Engineer: The target is an (S)-ureidoglycine aminohydrolase cupin domain-containing protein from Oceanospirillales, possibly just one domain of it: MSSTKIIDFKKSTVSPAVSVVDAERRISGAPEQSLQNIYAAESQKLLSGTWSSEIGKWSVDYSHRHEFCYLVHGHIVLTDEDGEESTFKAGDAFVIPVGFKGSWEVIEPVTKYYVIYNTP

The starting binder is a nanobody: QVQLQESGGGLVQAGDSLRLSCAASGRDPSILVVGWFRQAPGKEREFVAGISIIENSTHYADFVKGRFTISRDNVKNTVYLQMNSLKPEDTAVYYCAAGSTLSPRLRLEDVDYWGQGTQVTVSS

Predicted starting complex, target first:
Amino acid sequence: MSSTKIIDFKKSTVSPAVSVVDAERRISGAPEQSLQNIYAAESQKLLSGTWSSEIGKWSVDYSHRHEFCYLVHGHIVLTDEDGEESTFKAGDAFVIPVGFKGSWEVIEPVTKYYVIYNTP
Amino acid sequence: QVQLQESGGGLVQAGDSLRLSCAASGRDPSILVVGWFRQAPGKEREFVAGISIIENSTHYADFVKGRFTISRDNVKNTVYLQMNSLKPEDTAVYYCAAGSTLSPRLRLEDVDYWGQGTQVTVSS
């Protein structure tokens, strides 16, 4: 096969990386998280895969990337620096644009598909 | 497969600064962390600093004490180690390393790819 092929997430053999949210970023709980970065292109500028997290809340800073998210399972709340909350559940899609700062809260254990675009 | 190419090593005097570069080429989507190890003659390789290419989080060995800074340029797919206030004890071959862990604290057993190394020599 010499042509470019579709990357099917269900067939990926990329091993998941597992970690607990860093203590410095935790707001509540100590959620274990799992990441399977299935596709990387353009010198790691474009990334795509799956991610999951247990219940918990932590601070985030998206200073270097845009991220598209689609929730496969679960229930989350994102809170911005002004305290505005955005709630998403399974079946919802959203974008976290570069510059976002605030918090992620997992209300029910979550799985998402993502596409990350790393900015200069 | 990923190839790592270091540059920026050299001979300097104590108190000077150097900036090391690690350019990555090739593709392996499982690689999530890039970092630096060093090896002085007769010693084991030891972790210096690491950076996550997903979250840009960093981790530094205790001996760094704020003297070194790791950063990356997403456009060039290059990781830098800025080394300030260099000491003779920092004399070593510095290796770029890449691994598939989420934590920016790389362990030797978690490194999947190594560069060939660049010599840093700090004279007293």

How does it sit?

Analyst: The structures and binding effects here are all inferred by computation, not observed. Numbering is sequential along each chain, with no antibody scheme.

In CDR1, Pro29 and Leu32 lie against the target between Leu35 and Tyr39. In CDR2, Ile54 touches target Leu35, Glu55 forms a salt bridge with target Arg25, and Asn56 rests on target His64. Leu102 of CDR3 covers target Ala17 to Ser19 and also reaches Leu35.

Engineer: Is the binder predicted to bind better with I53F+I54D+L102S? Its Ile53 touches target Gln44, while Ile54 and Leu102 share target Leu35.

Analyst: No, far worse, and no reliable pose emerges. Polar replacements for two hydrophobic side chains probably undermine the packing around target Leu35, though the substitutions cannot be judged separately. The starting design remains the template, our best so far.

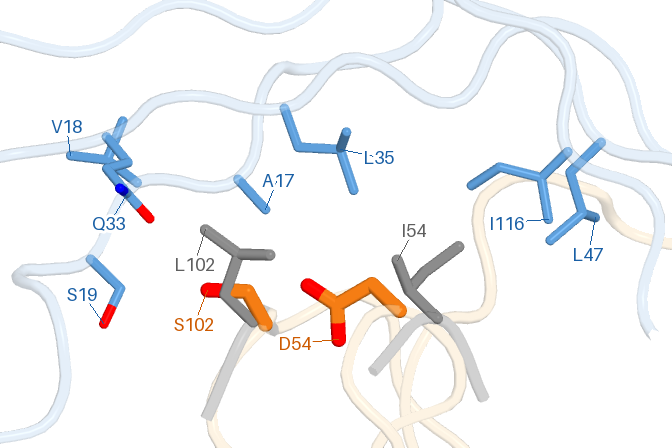
I54D and L102S are overlaid on the earlier pose near target Ala17, Leu35 and Leu47, with old side chains gray, new ones orange and target residues blue. In every panel, a dashed line is a polar contact in that particular model; the text goes by what most predictions agree on, which may be fewer bonds.

Engineer: Sort I54Y alone by prediction: stronger binder, weaker binder, or no change. Besides touching target Leu35, Ile54 hydrogen-bonds through its backbone to target Arg65.

Analyst: No change, so the template stays. Tyrosine keeps both contacts, reaches target Trp51, Tyr114 and Ile116, and hydrogen-bonds to target Lys112, while binder Val75 loses target Pro120. The ring fits, but the contacts don't explain why it brings no gain.

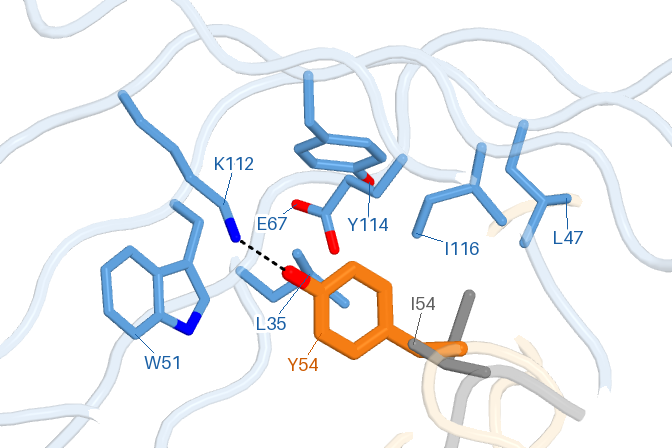
I54Y is shown among target Leu35, Trp51, Lys112, Tyr114 and Ile116.

Engineer: Would V34I be expected to bind less well than the template? Val34 in CDR1 has no steady contact with the target.

Analyst: No, comparable binding is expected. Isoleucine makes no lasting contact either, which probably explains the indifference. Valine stays.

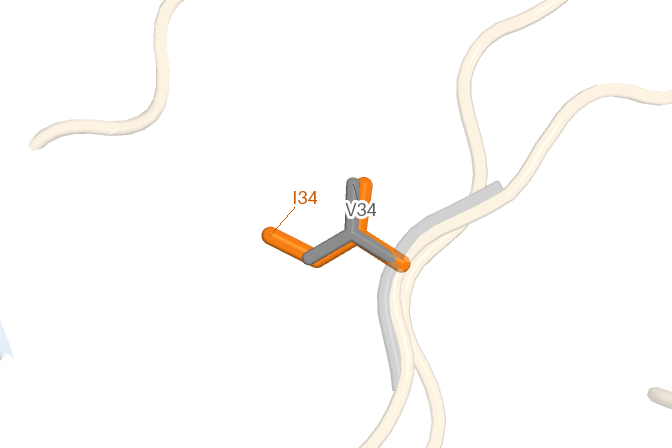
V34I is shown with no target residue near enough to draw.

Engineer: Does P29F improve predicted binding? Binder Pro29 lies against target Ile38 and Tyr39, with a backbone hydrogen bond to Asn37.

Analyst: No, it is about the same and isn't kept. Phenylalanine retains the bond and target Tyr39 but trades Ile38 for Ala40, apparently an even exchange.

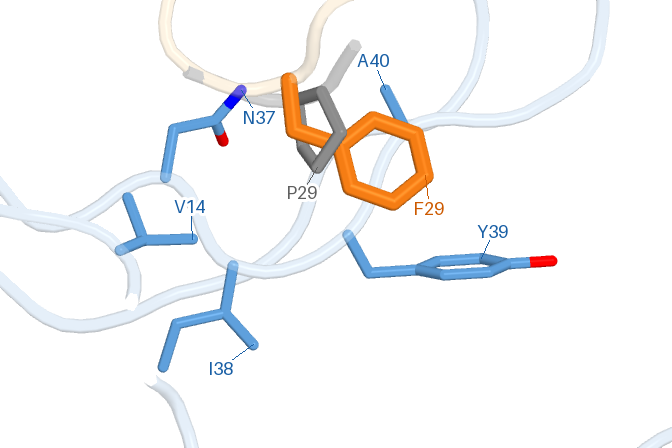
P29F is shown beside target Asn37, Ile38, Tyr39 and Ala40.

Engineer: Is S30I modelled as stronger, weaker or unchanged? Ser30 in CDR1 only grazes target Val14 and Asn37.

Analyst: Weaker, and the variant cannot be placed with confidence. A larger, branched side chain may crowd this edge or disturb the loop, but there are no contacts to confirm either.

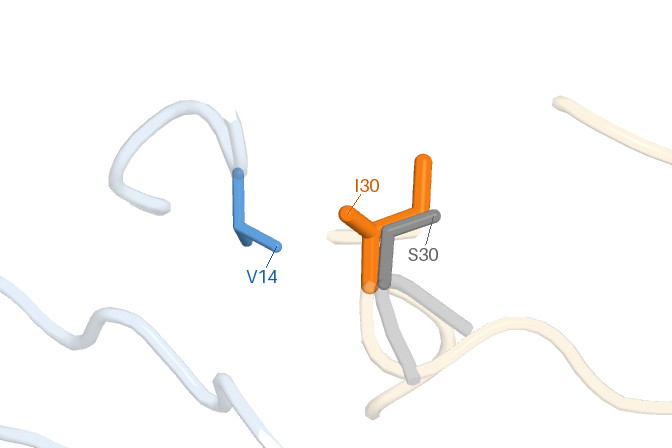
S30I is shown near target Val14.

Engineer: Is L32A expected to bind less well than the template? Binder Leu32 rests against target Leu35 and Asn37.

Analyst: Yes, far weaker binding is expected, with no dependable pose. Alanine is probably too short to fill the space that leucine occupies against that strand.

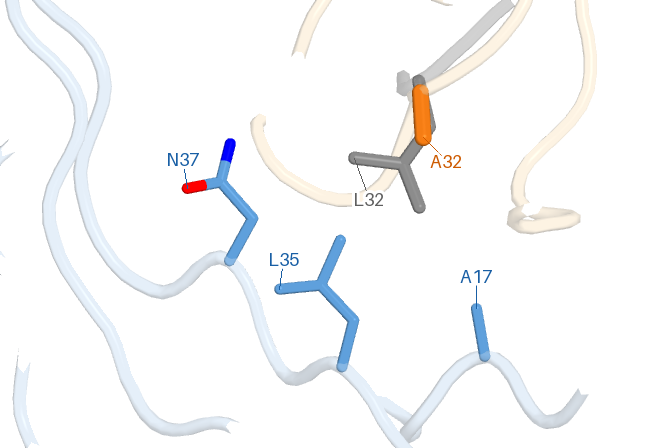
L32A is shown with target Ala17, Leu35 and Asn37.

Engineer: Is binding predicted to be better with P29I? It replaces the proline that touches target Ile38 and Tyr39 and bonds to Asn37.

Analyst: Yes, better, and this becomes the template. Ile29 lies along target Asn37, Ile38, Tyr39 and Ala40, although the backbone bond goes and binder Asn77 leaves target Ser43. A branched aliphatic side chain seems to follow this strand better than either proline or phenylalanine.

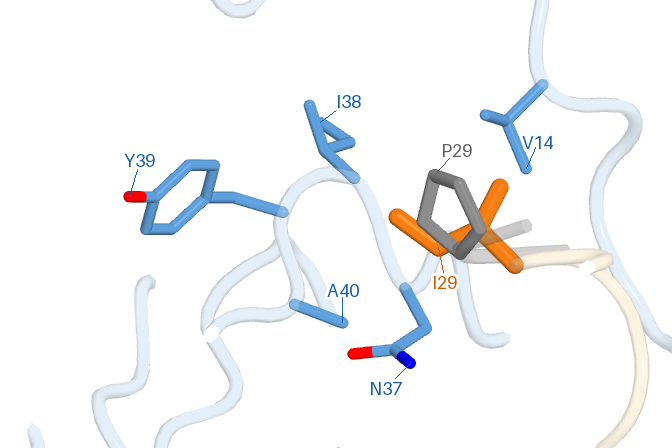
P29I is shown beside target Asn37, Ile38, Tyr39 and Ala40.

Engineer: Where do the predictions put N56Y: stronger, weaker or no change? Binder Asn56 leans on target His64.

Analyst: No change, so it isn't adopted. Tyrosine meets the same histidine and finds no further partner, which may be why the ring adds nothing.

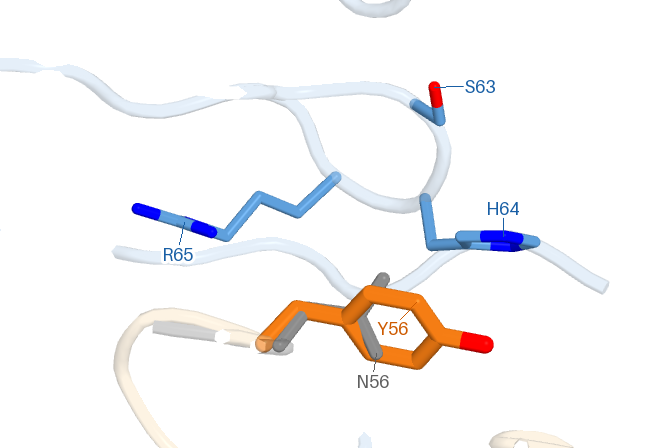
N56Y is shown near target Ser63, His64 and Arg65.

Engineer: Would weaker binding be expected from R27W+I54V+S57D? In the template, Arg27 of CDR1 brushes target Ala40, Ile54 contacts target Leu35, Asn37 and Arg65, and Ser57 of CDR2 grazes target Arg25.

Analyst: Yes, weaker binding is predicted. Trp27 meets target Gln44, Asp57 forms a salt bridge with target Arg25, and binder Lys65 forms another with target Glu24. Val54 adds target Leu47 but loses the backbone bond to Arg65. That loss might outweigh the gains, but no single cause is isolated.

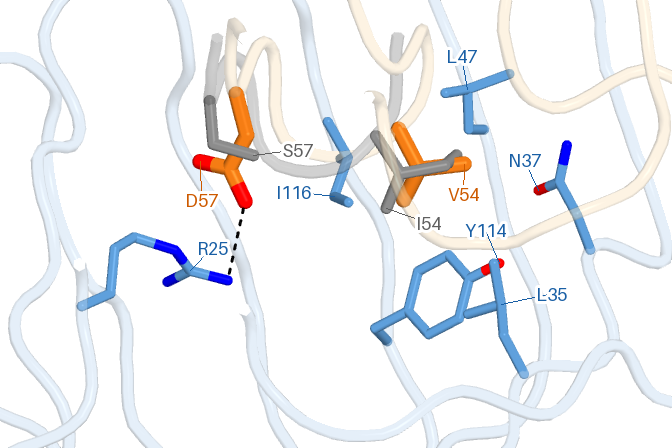
I54V and S57D are shown with target Arg25, Leu35, Asn37 and Leu47.

Engineer: Does I29V+E55D+N56G+L102I give better modelled binding? Binder Ile29 spans target Asn37 to Ala40, Glu55 engages target Arg25 and Arg65, Asn56 touches target His64, and Leu102 covers target Ala17 to Ser19 and Gln33 to Leu35.

Analyst: No, worse. Val29 retains only target Ala40, Gly56 gives up target His64, and Ile102 loses target Gln33, while Asp55 preserves glutamate's interactions. Thinner packing is the likely cost, even though binder Ile53 and Asn77 regain contacts.

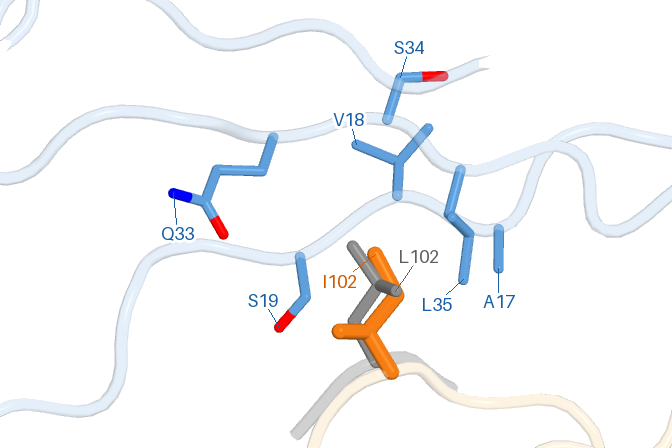
L102I is shown against target Ala17 to Ser19 and Gln33 to Leu35.

Engineer: Sort I54V+S57Y+S100Y+L102G as a predicted gain, loss or neither. Binder Ile54 and Leu102 both meet target Leu35, Ser57 skims target Arg25, and Ser100 in CDR3 skims target Ala17.

Analyst: A large loss. Val54 again reaches target Leu47 and Tyr57 rests on target Arg25, but Tyr100 and Gly102 hardly touch the target. Binder Glu55 loses its salt bridge, and Asn56 leaves target His64. Removing the side chain of binder Leu102 plausibly hurts, though the other substitutions may contribute.

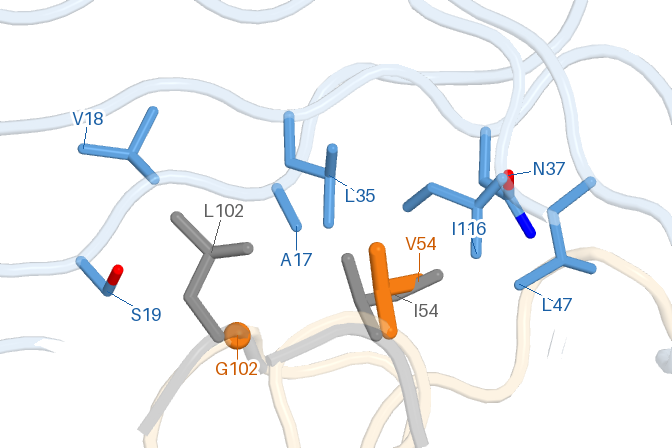
I54V and L102G are shown with target Ala17, Ser19, Leu35 and Leu47.

Engineer: Should L32Q be expected to bind less well than the template? Here binder Leu32 touches target Leu35.

Analyst: Yes, far weaker binding is expected, and no convincing pose appears. Glutamine has the length that alanine lacks, so hydrophobic character and shape seem to matter too.

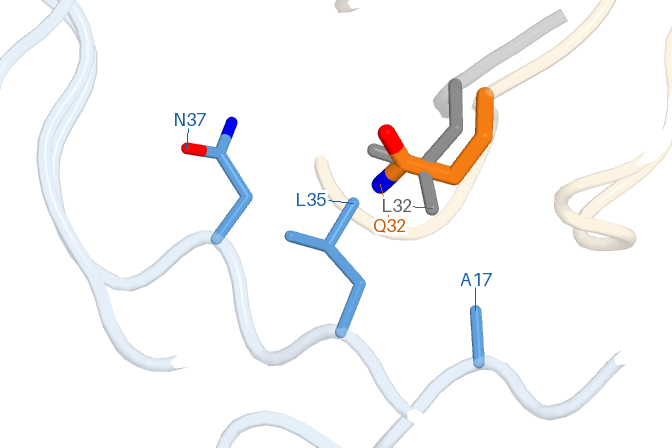
L32Q is shown near target Ala17, Leu35 and Asn37.

Engineer: Is R27S+I54Y+E55D+N56Y predicted to bind better? Binder Arg27 brushes target Ala40, Ile54 contacts target Leu35, Asn37 and Arg65, Glu55 engages target Arg25 and Arg65, and Asn56 meets target His64.

Analyst: Yes, better, and all four enter the template. Ser27 has no steady contact. Tyr54 nestles among target Leu35, Trp51, Tyr114 and Ile116 and hydrogen-bonds to Lys112, surroundings that suit a ring with a polar tip. Asp55 and Tyr56 keep their predecessors' partners. Neither tyrosine helps alone, so the gain may come from the other substitutions or from the combination.

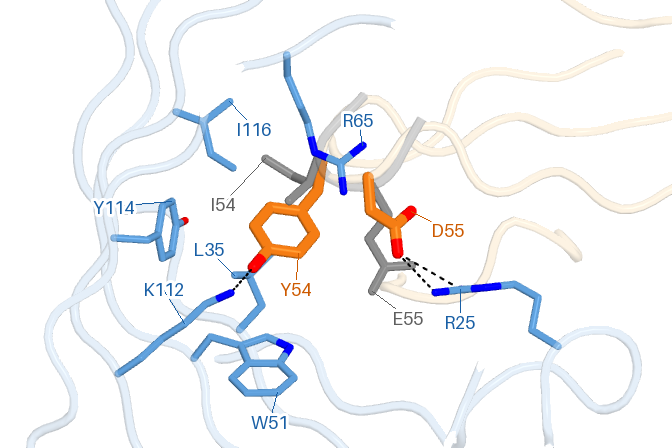
I54Y and E55D are shown with target Arg25, Trp51, Arg65, Lys112 and Tyr114.

Engineer: On this template, is L32Q computed to be stronger, weaker or unchanged? Binder Leu32 now contacts target Leu35 and Asn37.

Analyst: Far weaker. Gln32 still touches target Leu35 but loses Asn37. Burying a polar amide against leucine is probably costly, even with the remodelled CDR2.

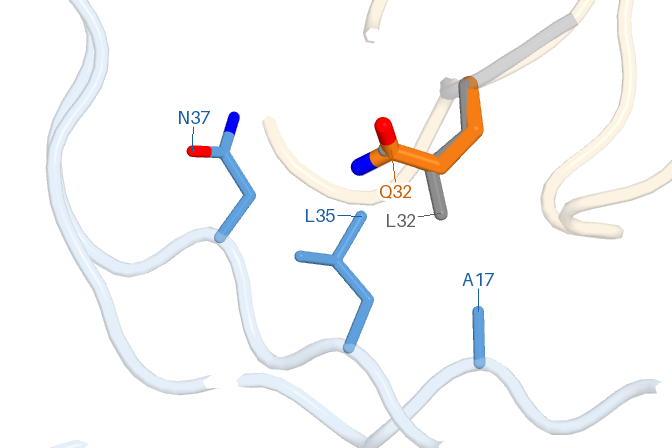
L32Q is shown beside target Ala17, Leu35 and Asn37.

Engineer: Would Y56W+H59N+S100P be expected to bind less well than the template? Binder Tyr56 rests on target His64, His59 in CDR2 grazes target Asp22 and Glu24, and Ser100 grazes target Ala17.

Analyst: No, far better binding is predicted, and all three are kept. Trp56 spans target His64 and Asn118 and hydrogen-bonds to the latter, while Asn59 hydrogen-bonds to target Asp22. Pro100 still only skims target Ala17 but may stiffen CDR3, where Leu102 gains target Ser34. Binder Asn74 loses target Asn118 and Thr119. The broader ring and new bonds could explain the gain, but the credit cannot be divided.

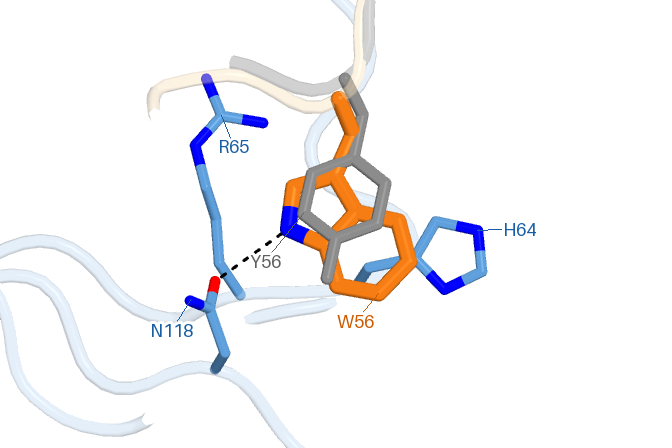
Y56W is shown with target His64, Arg65 and Asn118.

Engineer: Which design is best overall?

Analyst: That last variant, which carries R27S+P29I+I54Y+E55D+N56W+H59N+S100P relative to the start. It has a confidently modelled interface and is predicted to bind far better than the starting design: QVQLQESGGGLVQAGDSLRLSCAASGSDISILVVGWFRQAPGKEREFVAGISIYDWSTNYADFVKGRFTISRDNVKNTVYLQMNSLKPEDTAVYYCAAGPTLSPRLRLEDVDYWGQGTQVTVSS

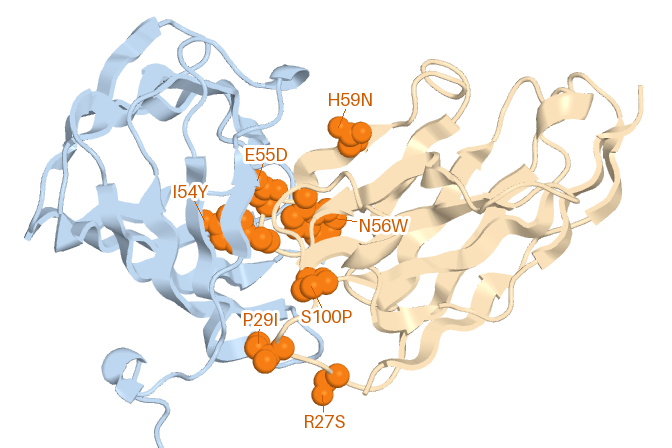
The whole final complex is shown with the target pale blue, the binder pale orange and side chains that differ from the start as orange spheres.

Engineer: What does this target want from a binder?

Analyst: The predictions favor hydrophobic packing around target Leu35, supplied by binder Leu32, Tyr54 and Leu102, with Ile29 along target Asn37 to Ala40. Single substitutions support Leu32 and Ile29, whereas the other preferences rest on combinations. In CDR2, they favor an acid at 55 facing target Arg25, tryptophan at 56 against target His64 and Asn118, and asparagine at 59 bonding to target Asp22.

They disfavor a small or polar residue at binder position 32 and isoleucine at 30. Less certainly, they argue against replacing Leu102 or putting valine or aspartate at 54. Extra contacts, even salt bridges, don't by themselves ensure better predicted binding.